User: What surface does this 91-residue minibinder cover on its target, a DUF4890 domain-containing protein from Flavobacteriaceae?

Target: MKKIVLILLVVVSFSTTTYGQSKWHEKQNNYFVEQAGKEFGLKNDQKKELKEKRMEMIMSFVNSNKALKNGELTKEQQKEKRREASKKFNSYFSQLVGKPYAEVEPFLKRMRDEIKNLK

Starting binder: SDKEYRILLAATLKLLEAFEAFMGEPPRKVEKQMKKVVKVIKKGTTRSYAPELIEVLEELVKKVEEFFDSDDELAKAFIFIVKLIIDALKD

In silico complex, binder last:
Amino acid sequence: MKKIVLILLVVVSFSTTTYGQSKWHEKQNNYFVEQAGKEFGLKNDQKKELKEKRMEMIMSFVNSNKALKNGELTKEQQKEKRREASKKFNSYFSQLVGKPYAEVEPFLKRMRDEIKNLK
Amino acid sequence: SDKEYRILLAATLKLLEAFEAFMGEPPRKVEKQMKKVVKVIKKGTTRSYAPELIEVLEELVKKVEEFFDSDDELAKAFIFIVKLIIDALKD
């Protein structure tokens, strides 16, 4: 009985706790920045900015997922927020590397697949 | 009891849902193992399923430990709670 009550309490606490950036978020960003630096010749200052901007996109995904789970958004609204965050990042990235979207899109698609399969 | 088992199933599902929401897009190996846990939960709601549930939860802990660094606060909290559930299932 007391063990079950403890488990319910900690699951609720976990569900309502605000966590900062996780190591998974850091790992996927580090991979993206390293690959982009190699492919597009980015300098260290550009890599630092890229890491920050991509983390903003990741946190937008996390926040929209939480809002959907909490009933604050519909599924359609959550998809729209994720799409908006992706468009914002892709536009930034295209400007950063100095290439039109069509030229960076193959890289972006490759990264999505490679990041999903990390380690 | 079967009633206690069903409460543990509900807690497990809530825990997985919260973890997935925070991760955004979980790594593929972790996501696959989470789906295996859900499949076992769907098989039945009596305590006779507990050994199979324990097995897939232990494997989930291993996958999360392999992927996440030991200082990741989200992963540490998740693993701690899964281990509490495993301990309760073994009772």

Model: It covers a hydrophobic face of the target's first helix, from I4 to F14, continues over Y19, K23 and W24, and reaches N65, K69 and the C-terminal K116 and K119. All structures and binding outcomes here are computed predictions, with no measurements behind them.

User: Binder F19 rests against target F14. Could F19M weaken the interaction?

Model: Unlikely; predicted binding stays similar. Methionine still meets F14, so a ring seems unnecessary here. The start remains the running best.

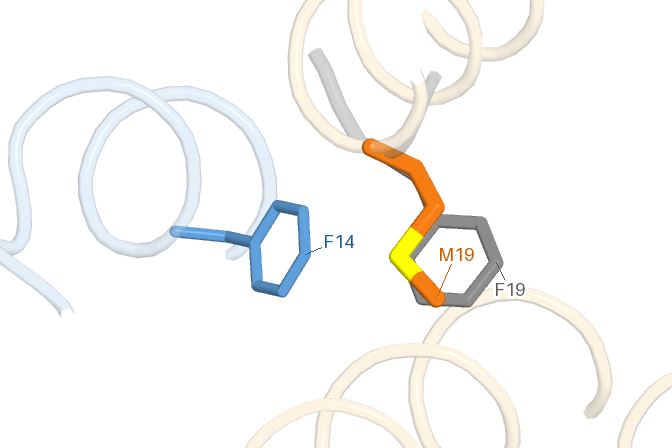
F19M beside target F14, with the old side chain gray, the new one orange and the target blue. Dashes in these pictures mark polar contacts in a single prediction; some don't hold up in repeat predictions, and the text doesn't count them.

User: Binder L84, in helix 4, touches target I7. True or false: L84A makes a weaker binder.

Model: False; modelled binding barely shifts. Even alanine reaches I7, suggesting that leucine's extra bulk adds little.

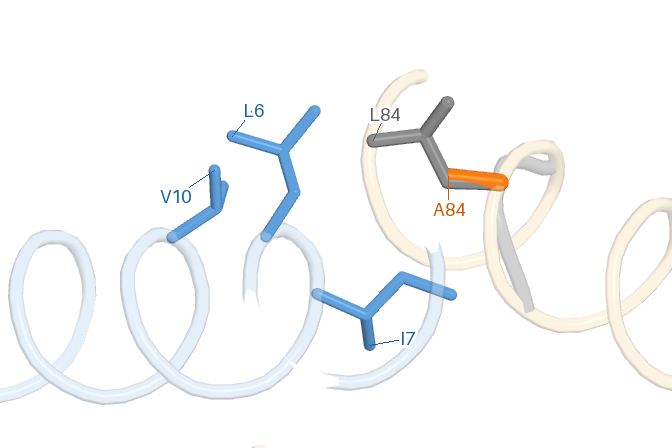
L84A near target L6, I7 and V10.

User: Binder F22 contacts target Y19 and H25, while loop residue G24 grazes target V62 and N65. State whether F22M with G24V is favourable.

Model: Favourable, by a large predicted margin; this becomes the running best. M22 meets target F14 and Y19 and forms a backbone hydrogen bond to H25. V24 nestles against target F61 and V62, plausibly burying hydrophobic surface that glycine cannot, though neither edit is isolated.

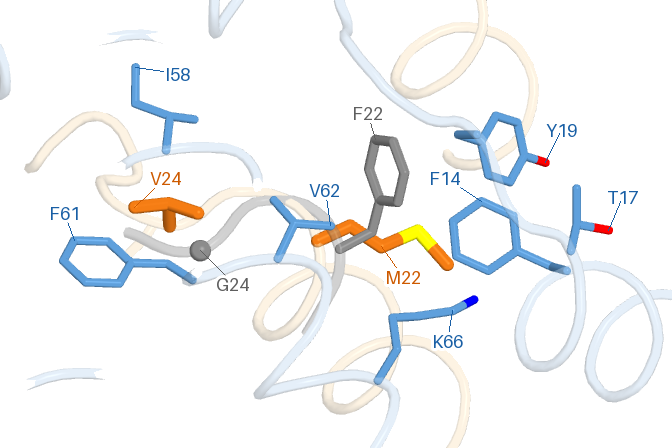
F22M and G24V among target F14, T17, Y19, I58, F61, V62 and K66.

User: Binder I7 touches target I4 and L8, and binder E66 salt-bridges target K119. Is I7W with E66D a favourable change?

Model: It is predicted to be neutral. Tryptophan keeps the same partners, while the shorter aspartate loses the bridge. Neither edit carries forward.

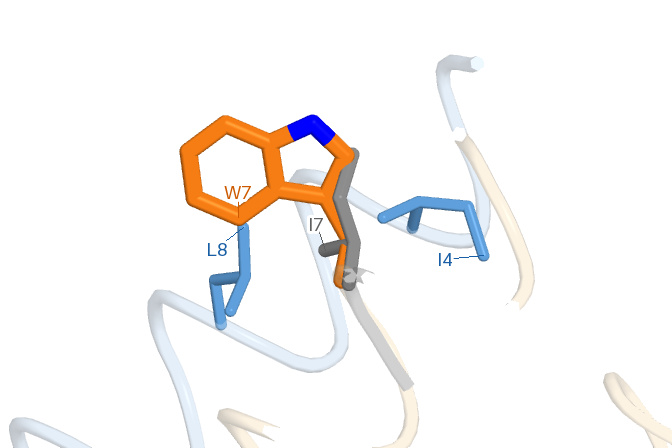
I7W beside target I4 and L8.

User: Binder D87 only brushes target K3. Would you keep D87W or drop it?

Model: Either way; computed binding holds level, so the running best stays. Tryptophan lies against K3, but binder L84 loses target I7, perhaps an even trade.

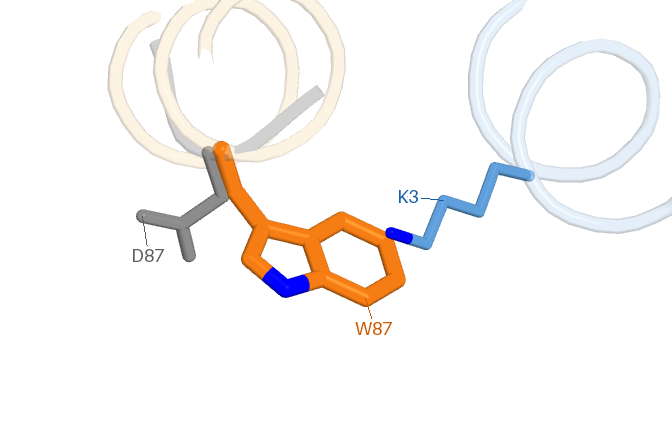
D87W beside target K3.

User: Binder E31, in helix 2, salt-bridges target K116. Could E31R weaken the interaction?

Model: Yes, the prediction is far worse. Arginine finds no steady partner, and the bridges from binder R28 to target D113 and binder D69 to target K27 also vanish. A positive charge facing K116 probably unsettles this region.

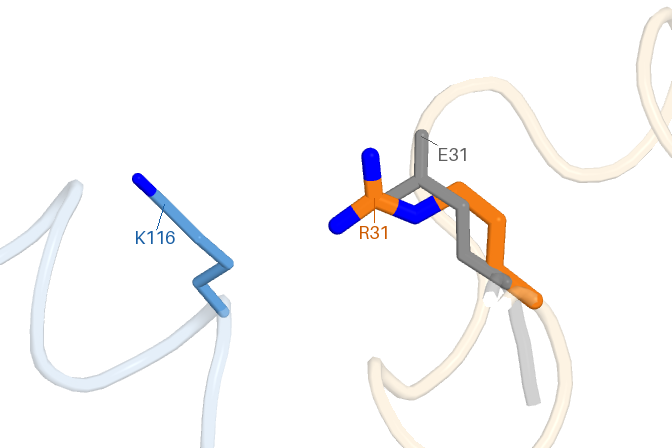
E31R beside target K116.

User: Binder R28 salt-bridges target D113 and leans on K116; binder F68 touches target W24. True or false: R28K with F68Y weakens binding.

Model: True, it is predicted to weaken. Tyrosine retains W24. Lysine keeps the backbone hydrogen bond to K116 but loses the bridge and the packing, a possible cause that this trial alone cannot establish.

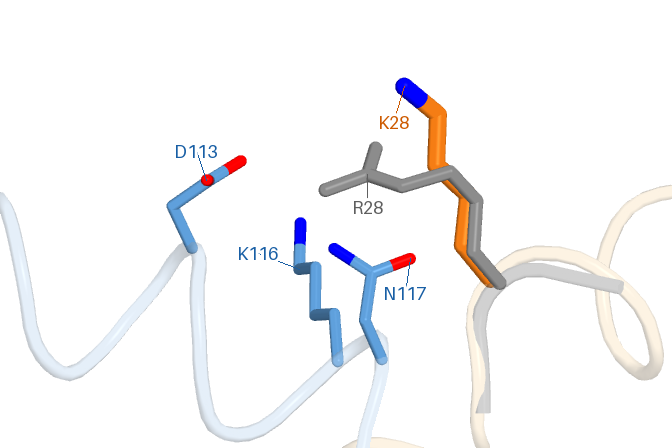
R28K near target D113, K116 and N117.

User: Binder A18 sits against target F14 and S15; binder D72 touches target K23 and hydrogen-bonds to W24's backbone. State whether A18Y with D72K is favourable.

Model: Unfavourable, with a large predicted loss. Tyrosine adds target V11 and K69, while K72 has no lasting contact. Crowding at position 18 or repulsion from target K23 could be responsible.

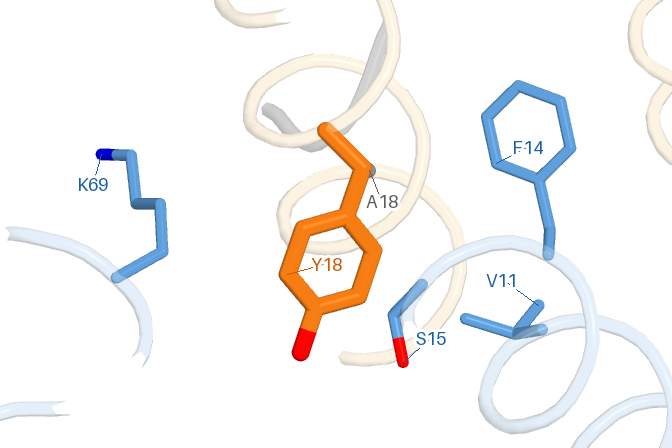
A18Y among target V11, F14, S15 and K69.

User: Returning to binder L84, which touches target I7, is L84M a favourable change?

Model: Neither favourable nor harmful in the predictions. Methionine also reaches target L6 and V10, but as with alanine, the position seems fairly indifferent to size.

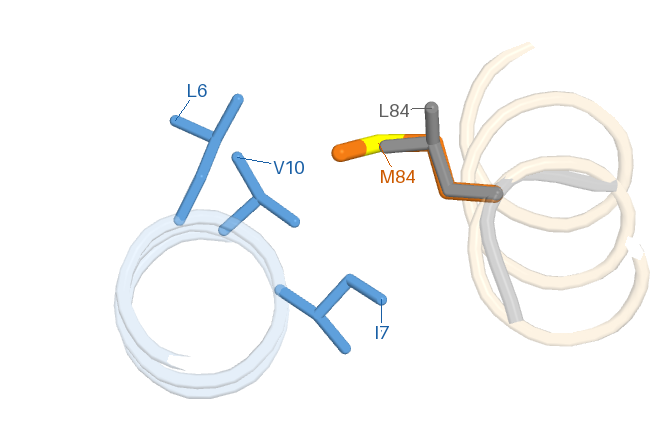
L84M near target L6, I7 and V10.

User: Given binder R28's contacts with target D113 and K116, would you keep or drop R28K alone?

Model: Drop it; predicted binding suffers even without F68Y. The backbone bond to K116 survives, but the bridge and packing again disappear. Arginine's reach and broad guanidinium group apparently matter beyond its charge.

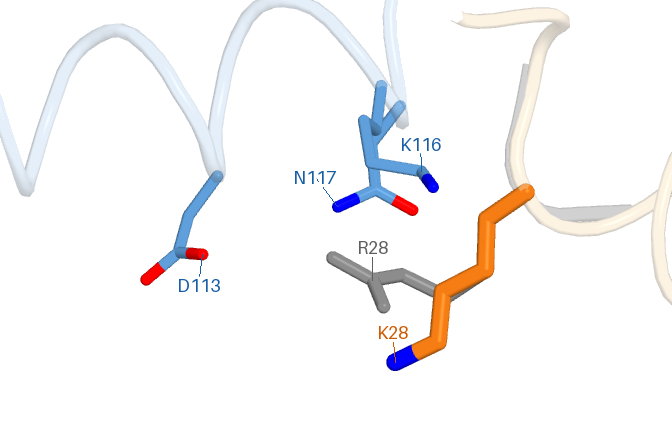
R28K beside target D113, K116 and N117.

User: Binder loop residue M23 skims target W24, H25 and Q28. Could M23I weaken the interaction?

Model: Unlikely; it is predicted to strengthen it, and joins the running best. Isoleucine itself makes little contact, but neighbouring V24 gains backbone hydrogen bonds to target W24 and H25 and packs against H25, while releasing V62. Binder M22 loses its H25 bond. The beta-branched side chain may favour a better-fitting loop shape.

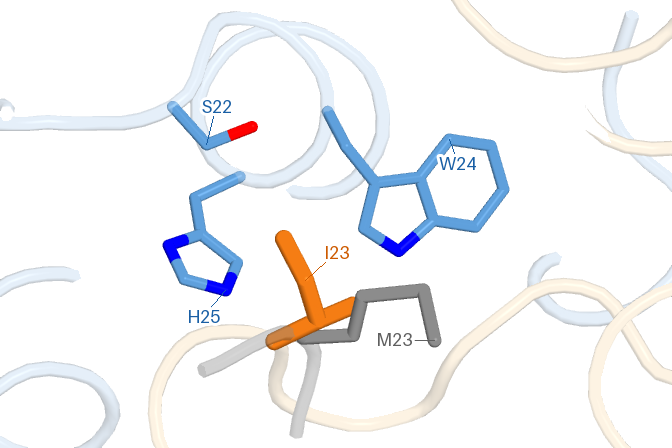
M23I near target S22, W24 and H25.

User: Binder A18 contacts target F14 and S15, and binder A88 grazes target I7. True or false: A18T with A88F weakens binding.

Model: True, in the model. Threonine hydrogen-bonds to target S15 and K69, and phenylalanine meets target K3, I4 and I7. Yet binder V24 loses target H25, binder E25 loses target R54, and binder K14 nears the like-charged target K69. Added bulk at either site may shift the binder.

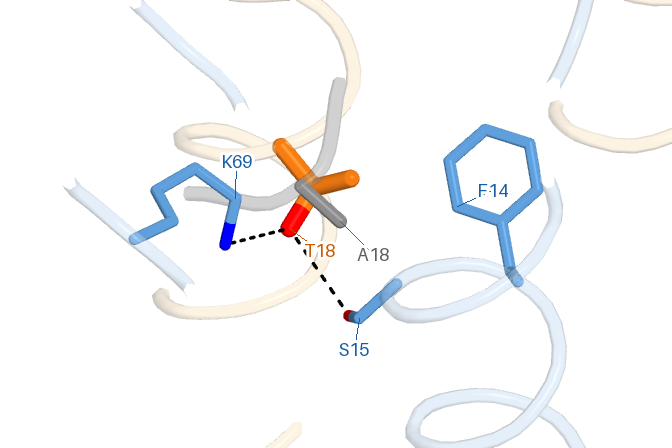
A18T beside target F14, S15 and K69.

User: Binder M22 touches target F14; binder E25 salt-bridges target R54 and has a backbone bond to W24. State whether M22Q with E25D is favourable.

Model: The prediction looks neutral. Glutamine makes only glancing contacts, and aspartate keeps just the backbone bond, so both original side chains appear replaceable.

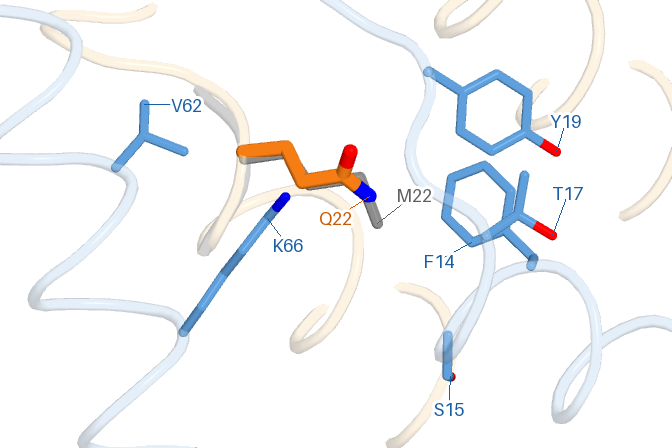
M22Q among target F14, S15, T17, Y19, V62 and K66.

User: Binder V24 lies against target H25, I58 and F61, with backbone bonds to W24, H25 and Q28; binder F68 touches target W24. Is V24T with F68V a favourable change?

Model: No, predicted binding falls. V68 still touches W24, and T24 meets target F61 and V62 but loses those backbone bonds. A hydroxyl may suit this hydrophobic patch poorly, though shrinking residue 68 could also contribute.

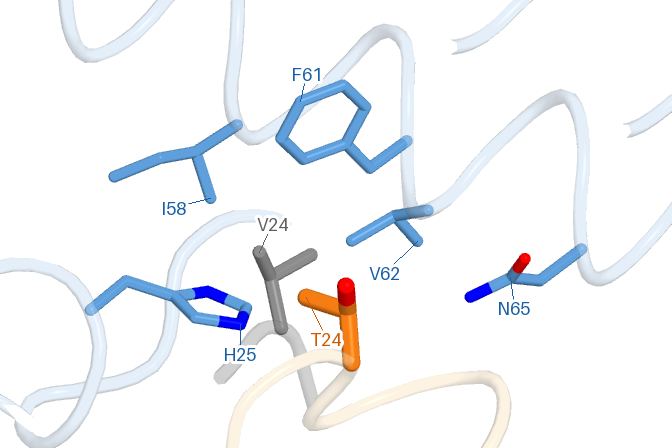
V24T among target H25, I58, F61, V62 and N65.

User: Binder E25 engages target R54 and W24. Would you keep or drop E25D alone?

Model: Either way; expected binding is similar, and E25 stays. The shorter acid again loses R54 and retains the backbone bond to W24, suggesting that this bridge contributes little.

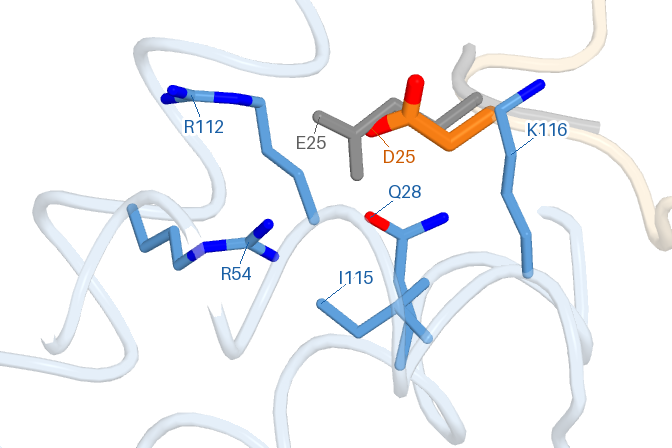
E25D near target Q28, R54, R112, I115 and K116.

User: Binder A21 has a backbone hydrogen bond to target N65. Could A21Q weaken the interaction?

Model: Unlikely; the prediction stays similar. Glutamine preserves the bond and adds packing with target N65 and K66, polar neighbours that perhaps offer little reward for burial.

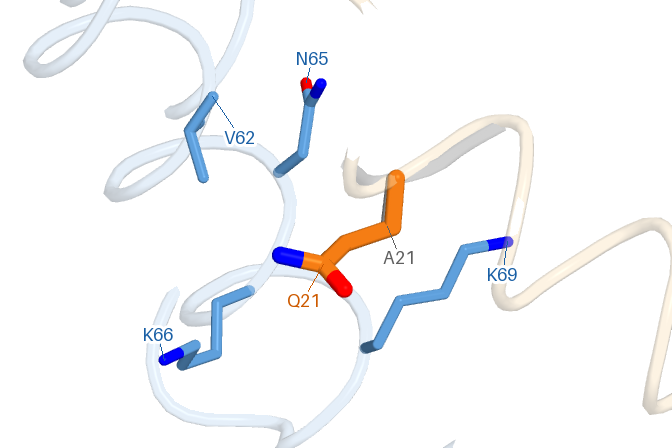
A21Q near target V62, N65, K66 and K69.

User: Binder E4 brushes target M1 and I4, and binder I23 skims target S22, W24 and H25. True or false: E4R with I23M weakens binding.

Model: True, computed binding weakens. Arginine rests on I4, but binder V24 loses its backbone bonds to target W24 and H25. That mirrors the M23I trial and points to the reversal, although E4R's share is unknown.

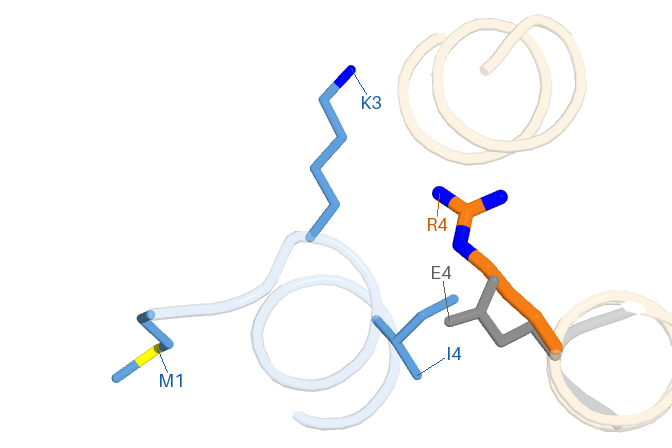
E4R beside target M1, K3 and I4.

User: Binder F67 contacts target L118 and K119 and has a backbone bond to K27, which binder D69 salt-bridges. State whether F67Y with D69E is favourable.

Model: It looks neutral in the model. The backbone bond goes, but the packing and bridge persist, probably because both edits conserve the chemistry.

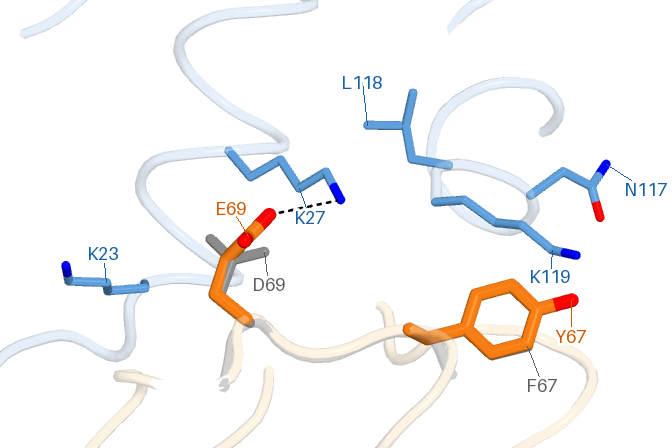
F67Y and D69E among target K23, K27, N117, L118 and K119.

User: Which design ranks highest, and what does this target want from a binder?

Model: The design carrying F22M, M23I and G24V, predicted to bind far better than the start: SDKEYRILLAATLKLLEAFEAMIVEPPRKVEKQMKKVVKVIKKGTTRSYAPELIEVLEELVKKVEEFFDSDDELAKAFIFIVKLIIDALKD

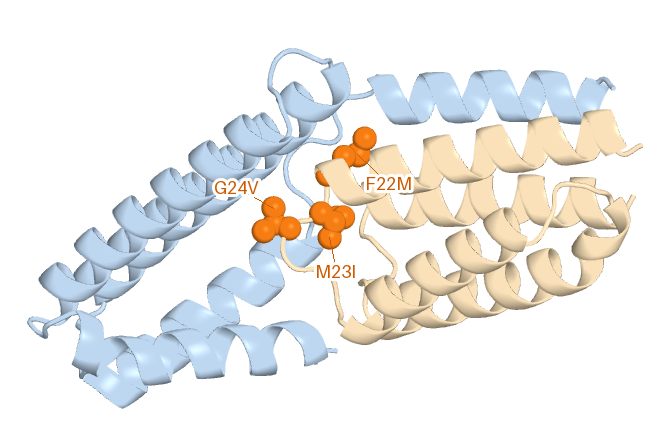
The final complex, with the target pale blue, the binder pale orange and side chains differing from the start as orange spheres.

In the predictions, hydrophobic side chains on binder helices 1 and 4 cover the target's first helix, with L15, F19, L74, F78 and I81 around target F14. The favoured loop has isoleucine at 23 and valine at 24, the latter against target I58 and F61, with backbone bonds to W24, H25 and Q28. The predictions also favour arginine at binder 28 facing target D113, and glutamate at 31 facing target K116.

Binder positions 19, 21, 25, 84 and 87 tolerate the edits tried, and extra contacts alone promise no gain. The predictions argue against lysine at 28, arginine at 31 and methionine at 23. Less certainly, since these come from paired edits, they discourage enlarging A18, making V24 polar or reversing the charge of D72.